The target is an HTH cro/C1-type domain-containing protein from Halobacillus.

Target sequence: MTSYFDDQVRKTIGRQIRNLRIELGLSQEELAFRVGIDRTYIGRIERGIANPKASLIYRMAYELKVEPAEIYVPIDEKPD

Starting antibody Fv, numbered sequentially along each chain: VH: QVQLQESGPGLVKPSQTLSLTCTVSGYSGTNVIRYNWIRQHPGKGLEWIGYINLLGITKYNPSLKSRVTISRDTSKNQFSLKLSSVTAADTAVYYCARREAADDYWGQGTLVTVSS VL: DVVMTQSPLSLPVTLGQPASISCRSSQSDLYSKSSIIVEWFQQRPGQSPRLLIYGNSNRASGVPDRFSGSGSGTDFTLKISRVEAEDVGVYYCYQMTQLPATFGQGTKLEIK

In silico complex, binder last:
């Protein structure tokens, strides 16, 4: 497992979480409050810097009003 | 421009299956989350029927119970509604709709009348 | 089900005057106890619904700034600072925080 692959996974998941949050019209602060984590950590997740645990993904899916599977979209081979 | 257009029969007999298709045209980003069906009874408000997402996961209004099926044909950029065992109470304007954050897309609606 | 209750159901307004529509949900979020997330739609006569507000207070694309949304918990408000003739129609609040997604009964705005 390479750092490039892990980076693409984090970025794919982070982008999806950001898109789902924006769909609802929530700020990062509002999502962080609902999930019970720090706003800065939401930001790091969305930028693909942090690697959230599965339990956190489930809590985020609940607050984003989606199934957890909707966060785990196919890896986008075209960055950005 | 993204556009949605409902199509299907405008008249359906009681006990039959109402079948509608929503055709999506124009370029769309990859972040579309849900395709919804919504209806409006004559002179009344809006009722959510259900949705299908990009993974094929469906959620339905329990008020329609097991009468509803929403499906998707990605090769044709279409999604469909089937409502079985219809009665006059199912007479309504049927809308398809989807959302991309601040952007909202609705079809123009199609009247379906359930009558003998 | 989350019931969305709008008030008033009929709203006659003089051109250029403000208008305010209330929406109350029957409950907050089931697990988190967070406020529900409300959207507002406008339906002009003979047209499809159009999103005005999402995420309680964000204006949708192309919506004039005379429209604003506010509220939290179970109490939400749509305001129009100065009503124009083109604002005639029915306004709906909506939630998808808890399925099934539900609309309010609608508020018919008319120019008197």
């Amino acid at each position: 497992m390479t750092s490039y692959f892990d980076d693409q996974v984090r970025k794919t998941i982070g982008r999806q979480i950001r898109n789902l949050r924006i769909e609802l019209g929530l700020s990062q602060e509002e999502l962080a409050f609902r999930v019970g984590i720090d706003r800065t950590y939401i930001g790091r997740i969305e930028r693909g810097i942090a690697n959230p645990k599965a339990s956190l993904i489930y809590r985020m899916a609940y607050e984003l009003k989606v199934e957890p599977a909707e966060i785990y979209v196919p890896i986008d081979e075209k960055p950005d | 421009q993204v556009q949605l257009q409902e199509s299907g029969p405008g008249l359906v007999k009681p006990s039959q299956t109402l079948s509608l298709t929503c055709t999506v045209s124009g370029y769309s980003g990859t972040n579309v989350i849900r395709y919804n069906w919504i209806r409006q009874h004559p002179g009344k408000g809006l009722e959510w029927i259900g949705y299908i997402n990009l993974l094929g996961i469906t959620k339905y209004n329990p008020s329609l119970k097991s009468r509803v099926t929403i499906s998707r044909d990605t090769s044709k950029n279409q999604f469909s509604l089937k409502l079985s065992s219809v009665t006059a109470a199912d007479t309504a304007v049927y809308y398809c709709a989807r959302r991309e954050a601040a952007d909202d897309y609705w079809g123009q609606g199609t009247l379906v009348t359930v009558s003998s | 089900d989350v019931v969305m209750t709008q008030s008033p159901l009929s709203l006659p307004v003089t051109l250029g005057q403000p208008a305010s529509i209330s929406c109350r949900s029957s409950q907050s979020d089931l697990y988190s106890k967070s406020s529900i997330i409300v959207e507002w739609f406008q339906q002009r006569p003979g047209q499809s619904p159009r999103l005005l507000i999402y995420g309680n207070s964000n204006r949708a694309s192309g919506v004039p700034d005379r429209f604003s949304g506010s509220g939290s918990g179970t109490d939400f408000t749509l305001k129009i600072s100065r009503v124009e003739a083109e604002d005639v129609g029915v306004y709906y609040c909506y939630q998808m925080t808890q399925l099934p997604a539900t609309f309010g009964q609608g508020t018919k705005l008319e120019i008197k």

All structures and effects described here are unverified predictions from a structural model, not measurements.

Is the effect of VH N53D, in CDR-H2, on predicted affinity positive, negative, or null?

Result: Negative. VH Asn53 hydrogen-bonds to the target's Glu70. Aspartate cannot donate that bond and brings two negative charges together, probably causing repulsion. The starting design remains the parent, the best design so far.

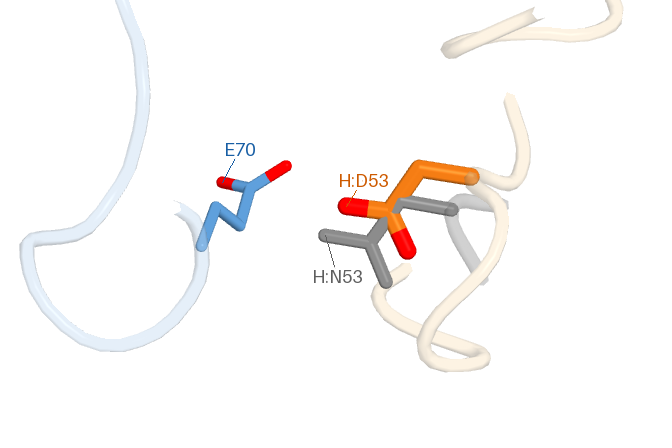
VH N53D beside target Glu70, with the old side chain gray, the new one orange and target residues blue. Throughout, dashed lines are the polar contacts of just the one model drawn; the discussion ignores those that don't recur across predictions.

Would you expect VL G55Y, in CDR-L2, to destabilise the binder–target complex?

Result: Yes, the complex is likely destabilised severely. VL Gly55 makes a backbone-to-backbone hydrogen bond with target Leu24, whereas the variant has no reliable pose. So close an approach probably leaves no room for a ring.

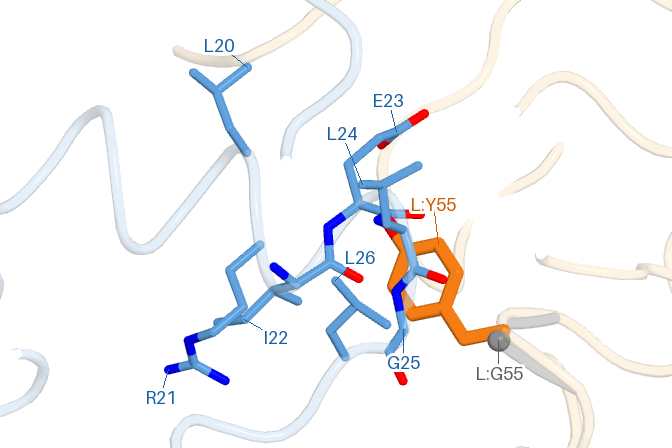
VL G55Y overlaid on the parent's pose, with target residues Leu20 to Leu26.

Say what VL M96E, in CDR-L3, does to the modelled interaction.

Result: Nothing notable; the interaction holds. Neither methionine nor glutamate makes a lasting target contact, which may explain the tolerance. The parent is kept.

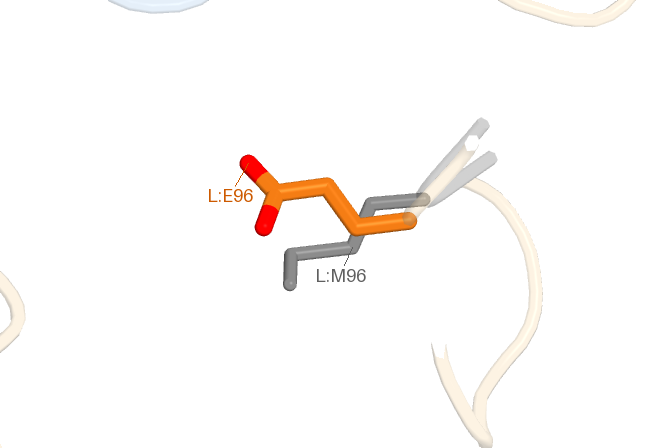
VL M96E, with no target residue close enough to draw.

Is the effect of VL D29E, in CDR-L1, on computed affinity positive, negative, or null?

Result: Null. VL Asp29 hydrogen-bonds to target Tyr62 and pairs with Lys65, though it lies near the like-charged Glu63. The longer glutamate keeps none of these contacts. The pose shifts, and gains such as a salt bridge from VH Arg34 to target Glu23 may offset the losses. The parent stays.

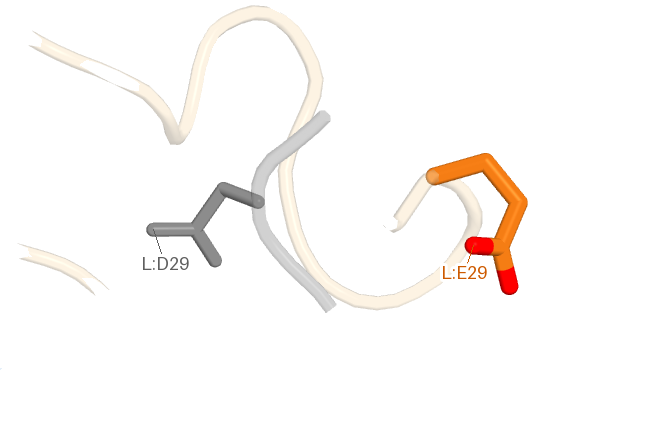
VL D29E, with the parent overlaid on the new pose and no target residue close enough to draw.

Would you expect VL N58D, in CDR-L2, to destabilise the complex?

Result: Yes, a large destabilisation is predicted. VL Asn58 hydrogen-bonds to the backbone of target Gly25, and with aspartate no dependable pose emerges. The backbone probably needs a donor, which the amide supplies and the carboxylate cannot.

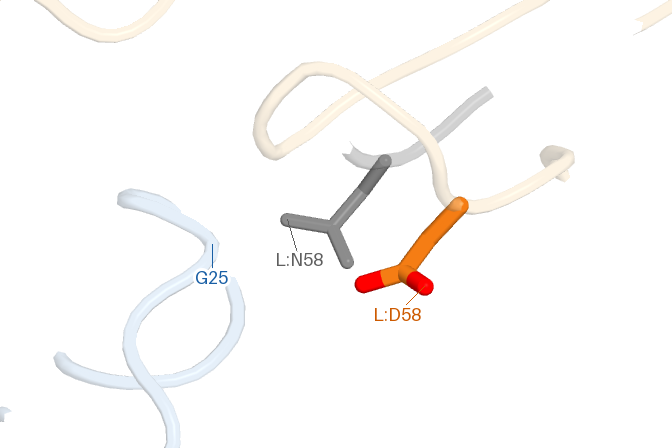
VL N58D beside target Gly25.

Say what VH N31L in CDR-H1 and VL I37Y in CDR-L1 together do to the interaction.

Result: They are predicted to loosen it greatly, leaving the pose uncertain. VH Asn31 hydrogen-bonds to target Asn19, and VL Ile37 rests against target Leu24, Leu26 and Arg34. Leucine cannot make that bond and tyrosine may crowd its neighbours, but the two effects cannot be separated.

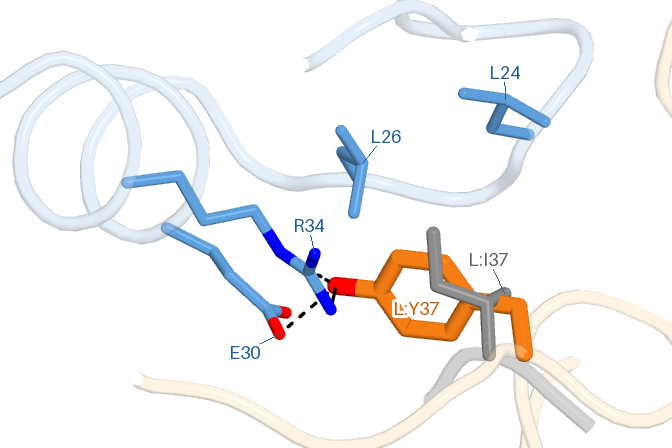
VL I37Y with target Leu24, Leu26, Glu30 and Arg34.

Is the effect of the framework substitution VL Y54Q on predicted affinity positive, negative, or null?

Result: Negative. Glutamine, like tyrosine, lies against target Gly25, and it adds a hydrogen bond to the Glu23 backbone. However, VH Ala101 loses contact with target Ile22. The broad ring may support this region better than one extra bond does.

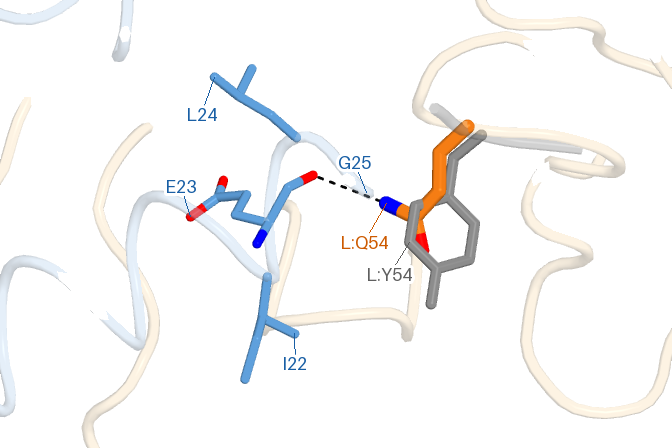
VL Y54Q with target Ile22, Glu23, Leu24 and Gly25.

Would you expect VL S32R, in CDR-L1, to destabilise the complex?

Result: No, the complex is likely stabilised. Serine only grazes target Tyr62 and Glu63, while arginine hydrogen-bonds to the Tyr62 backbone and lies against Tyr62 and Lys65. Its reach plausibly explains the gain. The pose also shifts: VH Thr30 engages target Arg15, while VH Asn53 and Lys59 release target Glu70 and Glu67. This variant becomes the parent.

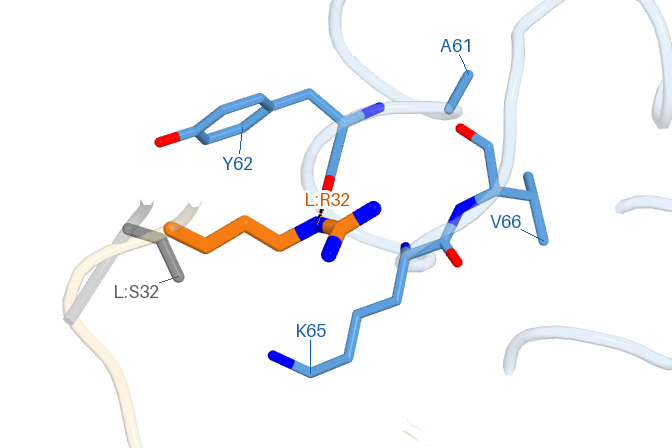
VL S32R, with the earlier binder overlaid on the new pose, near target Ala61, Tyr62, Lys65 and Val66.

Say what VH L54P, in CDR-H2, combined with VL M96R does to the modelled interaction.

Result: The pair loosens it. Proline keeps leucine's contact with target Val73, and arginine forms a salt bridge with target Glu23, which methionine hardly reaches. Packing against target Arg15 and Glu70 is lost elsewhere. This variant alone cannot show which substitution is responsible.

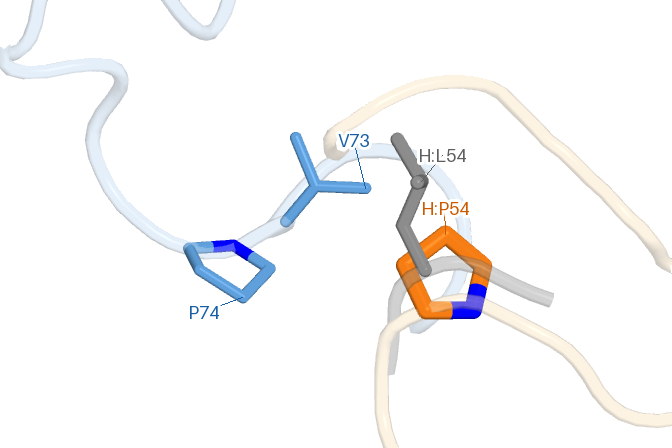
VH L54P with target Val73 and Pro74.

Is the effect of VL M96R alone on computed affinity positive, negative, or null?

Result: Negative. The salt bridge to target Glu23 forms again, but the pose shifts and VH Thr30 loses its hold on target Arg15, despite new bonds to Lys65 and Glu70. Accommodating arginine seems to cost more than it returns, which could also explain the preceding result.

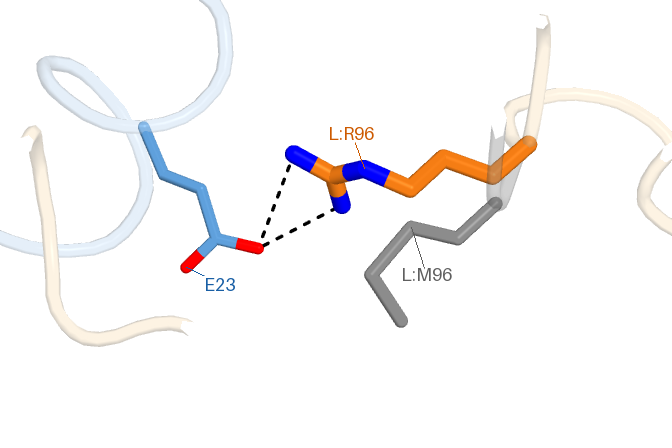
VL M96R beside target Glu23.

Would you expect VH I33L in CDR-H1, together with VL Q98R in CDR-L3, to destabilise the complex?

Result: Yes, it is likely destabilised. VH Ile33 sits against target Asn19 and Glu23; leucine has no persistent contact, and the shifted pose separates VH Thr30 from target Arg15. VL position 98 makes no lasting contact with either side chain. Losing isoleucine's shape is a plausible cause, but is not tested alone.

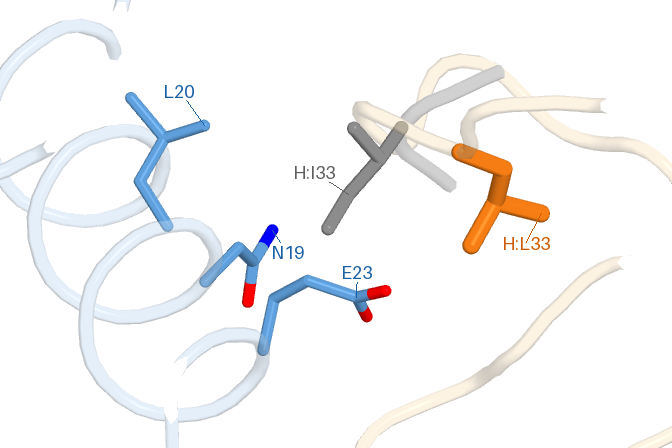
VH I33L with target Asn19, Leu20 and Glu23.

Say what VL G55R does to the interaction.

Result: It is predicted to loosen it sharply. In this parent, VL Gly55 just brushes target Glu23, Leu24 and Gly25, yet arginine yields no credible pose. As with tyrosine, lack of space probably matters most, despite the nearby acid.

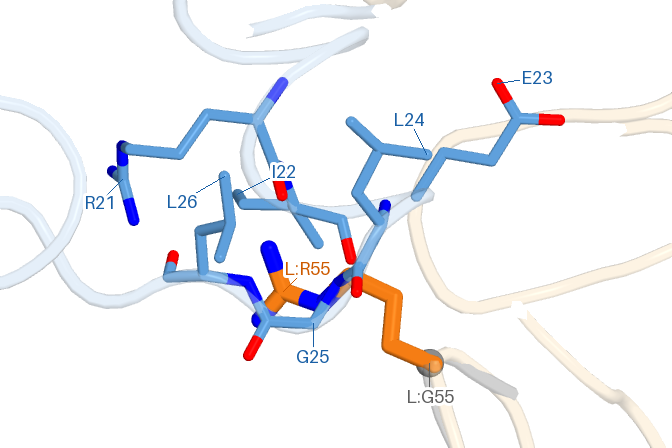
VL G55R overlaid on the parent's pose, with target residues Arg21 to Leu26.

Is the effect of VH L54P plus VL I37V on predicted affinity positive, negative, or null?

Result: Positive. Proline still touches target Val73, and valine keeps isoleucine's contacts with target Leu24 and Lys65. Elsewhere, VH Tyr51 gains a hydrogen bond to target Glu70 and VH Ile57 settles against Ala69 and Glu70, while some other contacts go. A stiffer loop or a smaller side chain may improve the seating, but neither substitution can be credited alone. Both enter the parent.

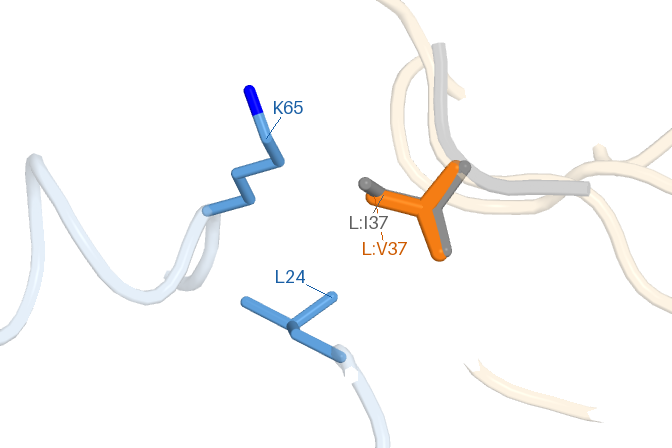
VL I37V with target Leu24 and Lys65.

Would you expect VH P54W to destabilise the complex?

Result: Yes, it is likely much less stable. Tryptophan extends the contact from target Val73 to Tyr72 and Pro74, but the pose moves. VH Ile33 leaves target Asn19 and Glu23, and VH Thr30 loses a hydrogen bond to Arg15. The bulky ring appears to gain local contact at CDR-H1's expense.

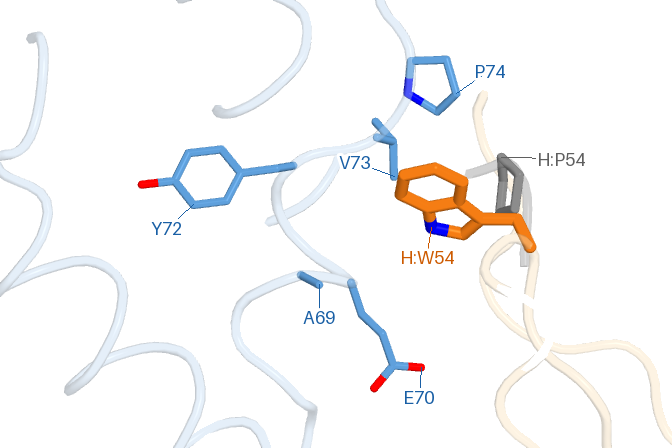
VH P54W with target Ala69, Glu70, Tyr72, Val73 and Pro74.

Say what VL G55S together with VL M96A does to the modelled interaction.

Result: The pair loosens it greatly, and no trustworthy pose remains. Both original residues only skim the target around Glu23. The other substitutions at VL Gly55 suggest that even serine may be too large, although the alanine could contribute.

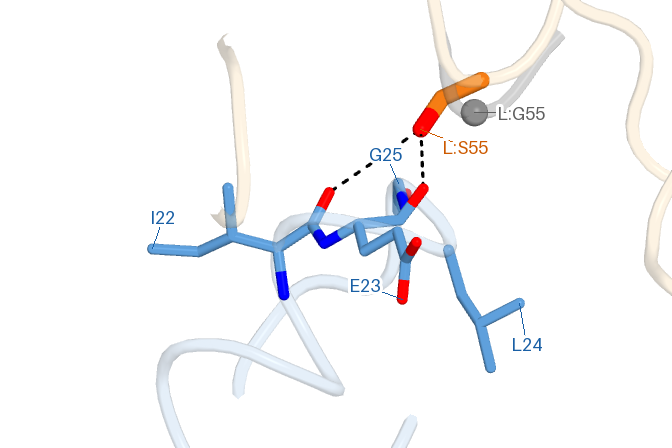
VL G55S with target Ile22, Glu23, Leu24 and Gly25.

Is the effect of VH Y51F, in CDR-H2, on computed affinity positive, negative, or null?

Result: Null. Removing the hydroxyl removes the hydrogen bond to target Glu70, which phenylalanine scarcely touches. That bond apparently adds little, perhaps because water can replace it. The parent keeps tyrosine.

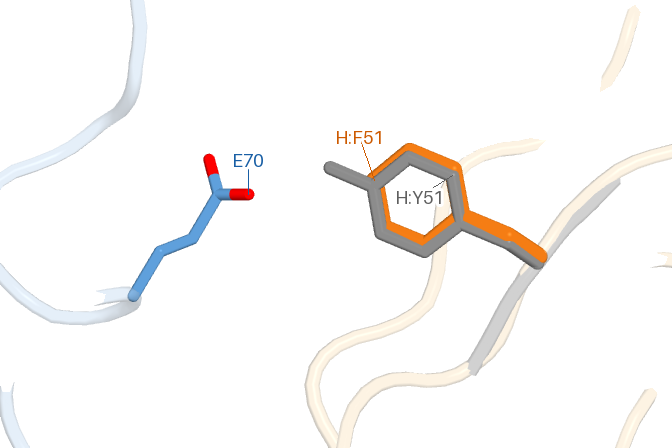
VH Y51F beside target Glu70.

Would you expect VH N53F to destabilise the complex?

Result: No, the complex is likely stabilised. In this parent, VH Asn53 makes only glancing contact with target Glu70. Phenylalanine packs against it, VH Tyr51 now does too, and the VH Asn31 backbone gains a hydrogen bond to target Asn19. The ring probably covers the glutamate's nonpolar portion without the repulsion aspartate brings. The substitution is kept.

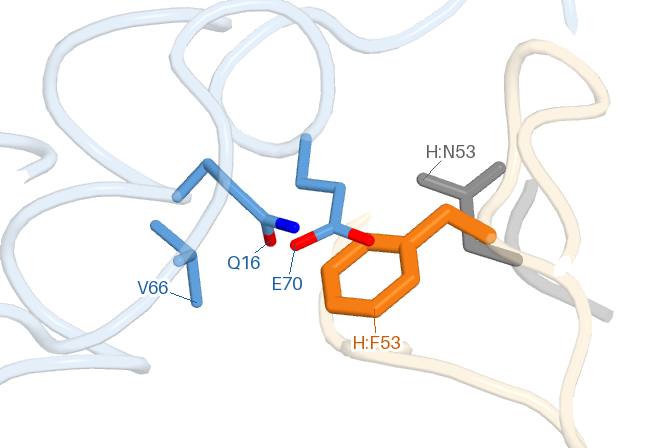
VH N53F with target Gln16, Val66 and Glu70.

The best design overall carries VH N53F, VH L54P, VL S32R and VL I37V. It has a confidently modelled interface and is predicted to bind far better than the starting design.

Final sequence: VH: QVQLQESGPGLVKPSQTLSLTCTVSGYSGTNVIRYNWIRQHPGKGLEWIGYIFPLGITKYNPSLKSRVTISRDTSKNQFSLKLSSVTAADTAVYYCARREAADDYWGQGTLVTVSS VL: DVVMTQSPLSLPVTLGQPASISCRSSQSDLYRKSSIVVEWFQQRPGQSPRLLIYGNSNRASGVPDRFSGSGSGTDFTLKISRVEAEDVGVYYCYQMTQLPATFGQGTKLEIK

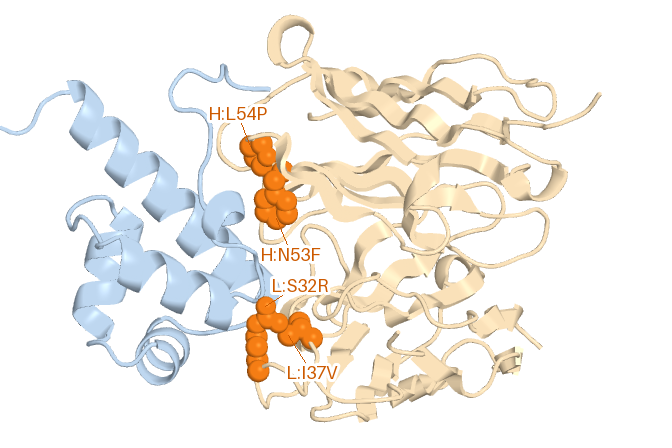
The final complex, with the target pale blue, the binder pale orange and the substituted side chains as orange spheres.

The predictions favor a binder that holds the target's Arg15–Leu24 helix through VH Thr30, Asn31 and Ile33, with VH Arg34 and Arg99 pairing with target Glu23. Where that helix ends, they favor glycine at VL 55, an aromatic ring at VL 54, a hydrogen-bond donor at VL 58 and a compact aliphatic residue at VL 37. Target Tyr62 suits a long donor such as arginine at VL 32. Target Glu70 suits an uncharged ring at VH 53, and Val73 a modest nonpolar residue, such as proline, at VH 54.

The predictions argue against acids at VH 53 or VL 58, bulk at VL 55 or VH 54, and arginine at VL 96. An added salt bridge or broader contact is not expected to help if it pulls CDR-H1 off the target helix.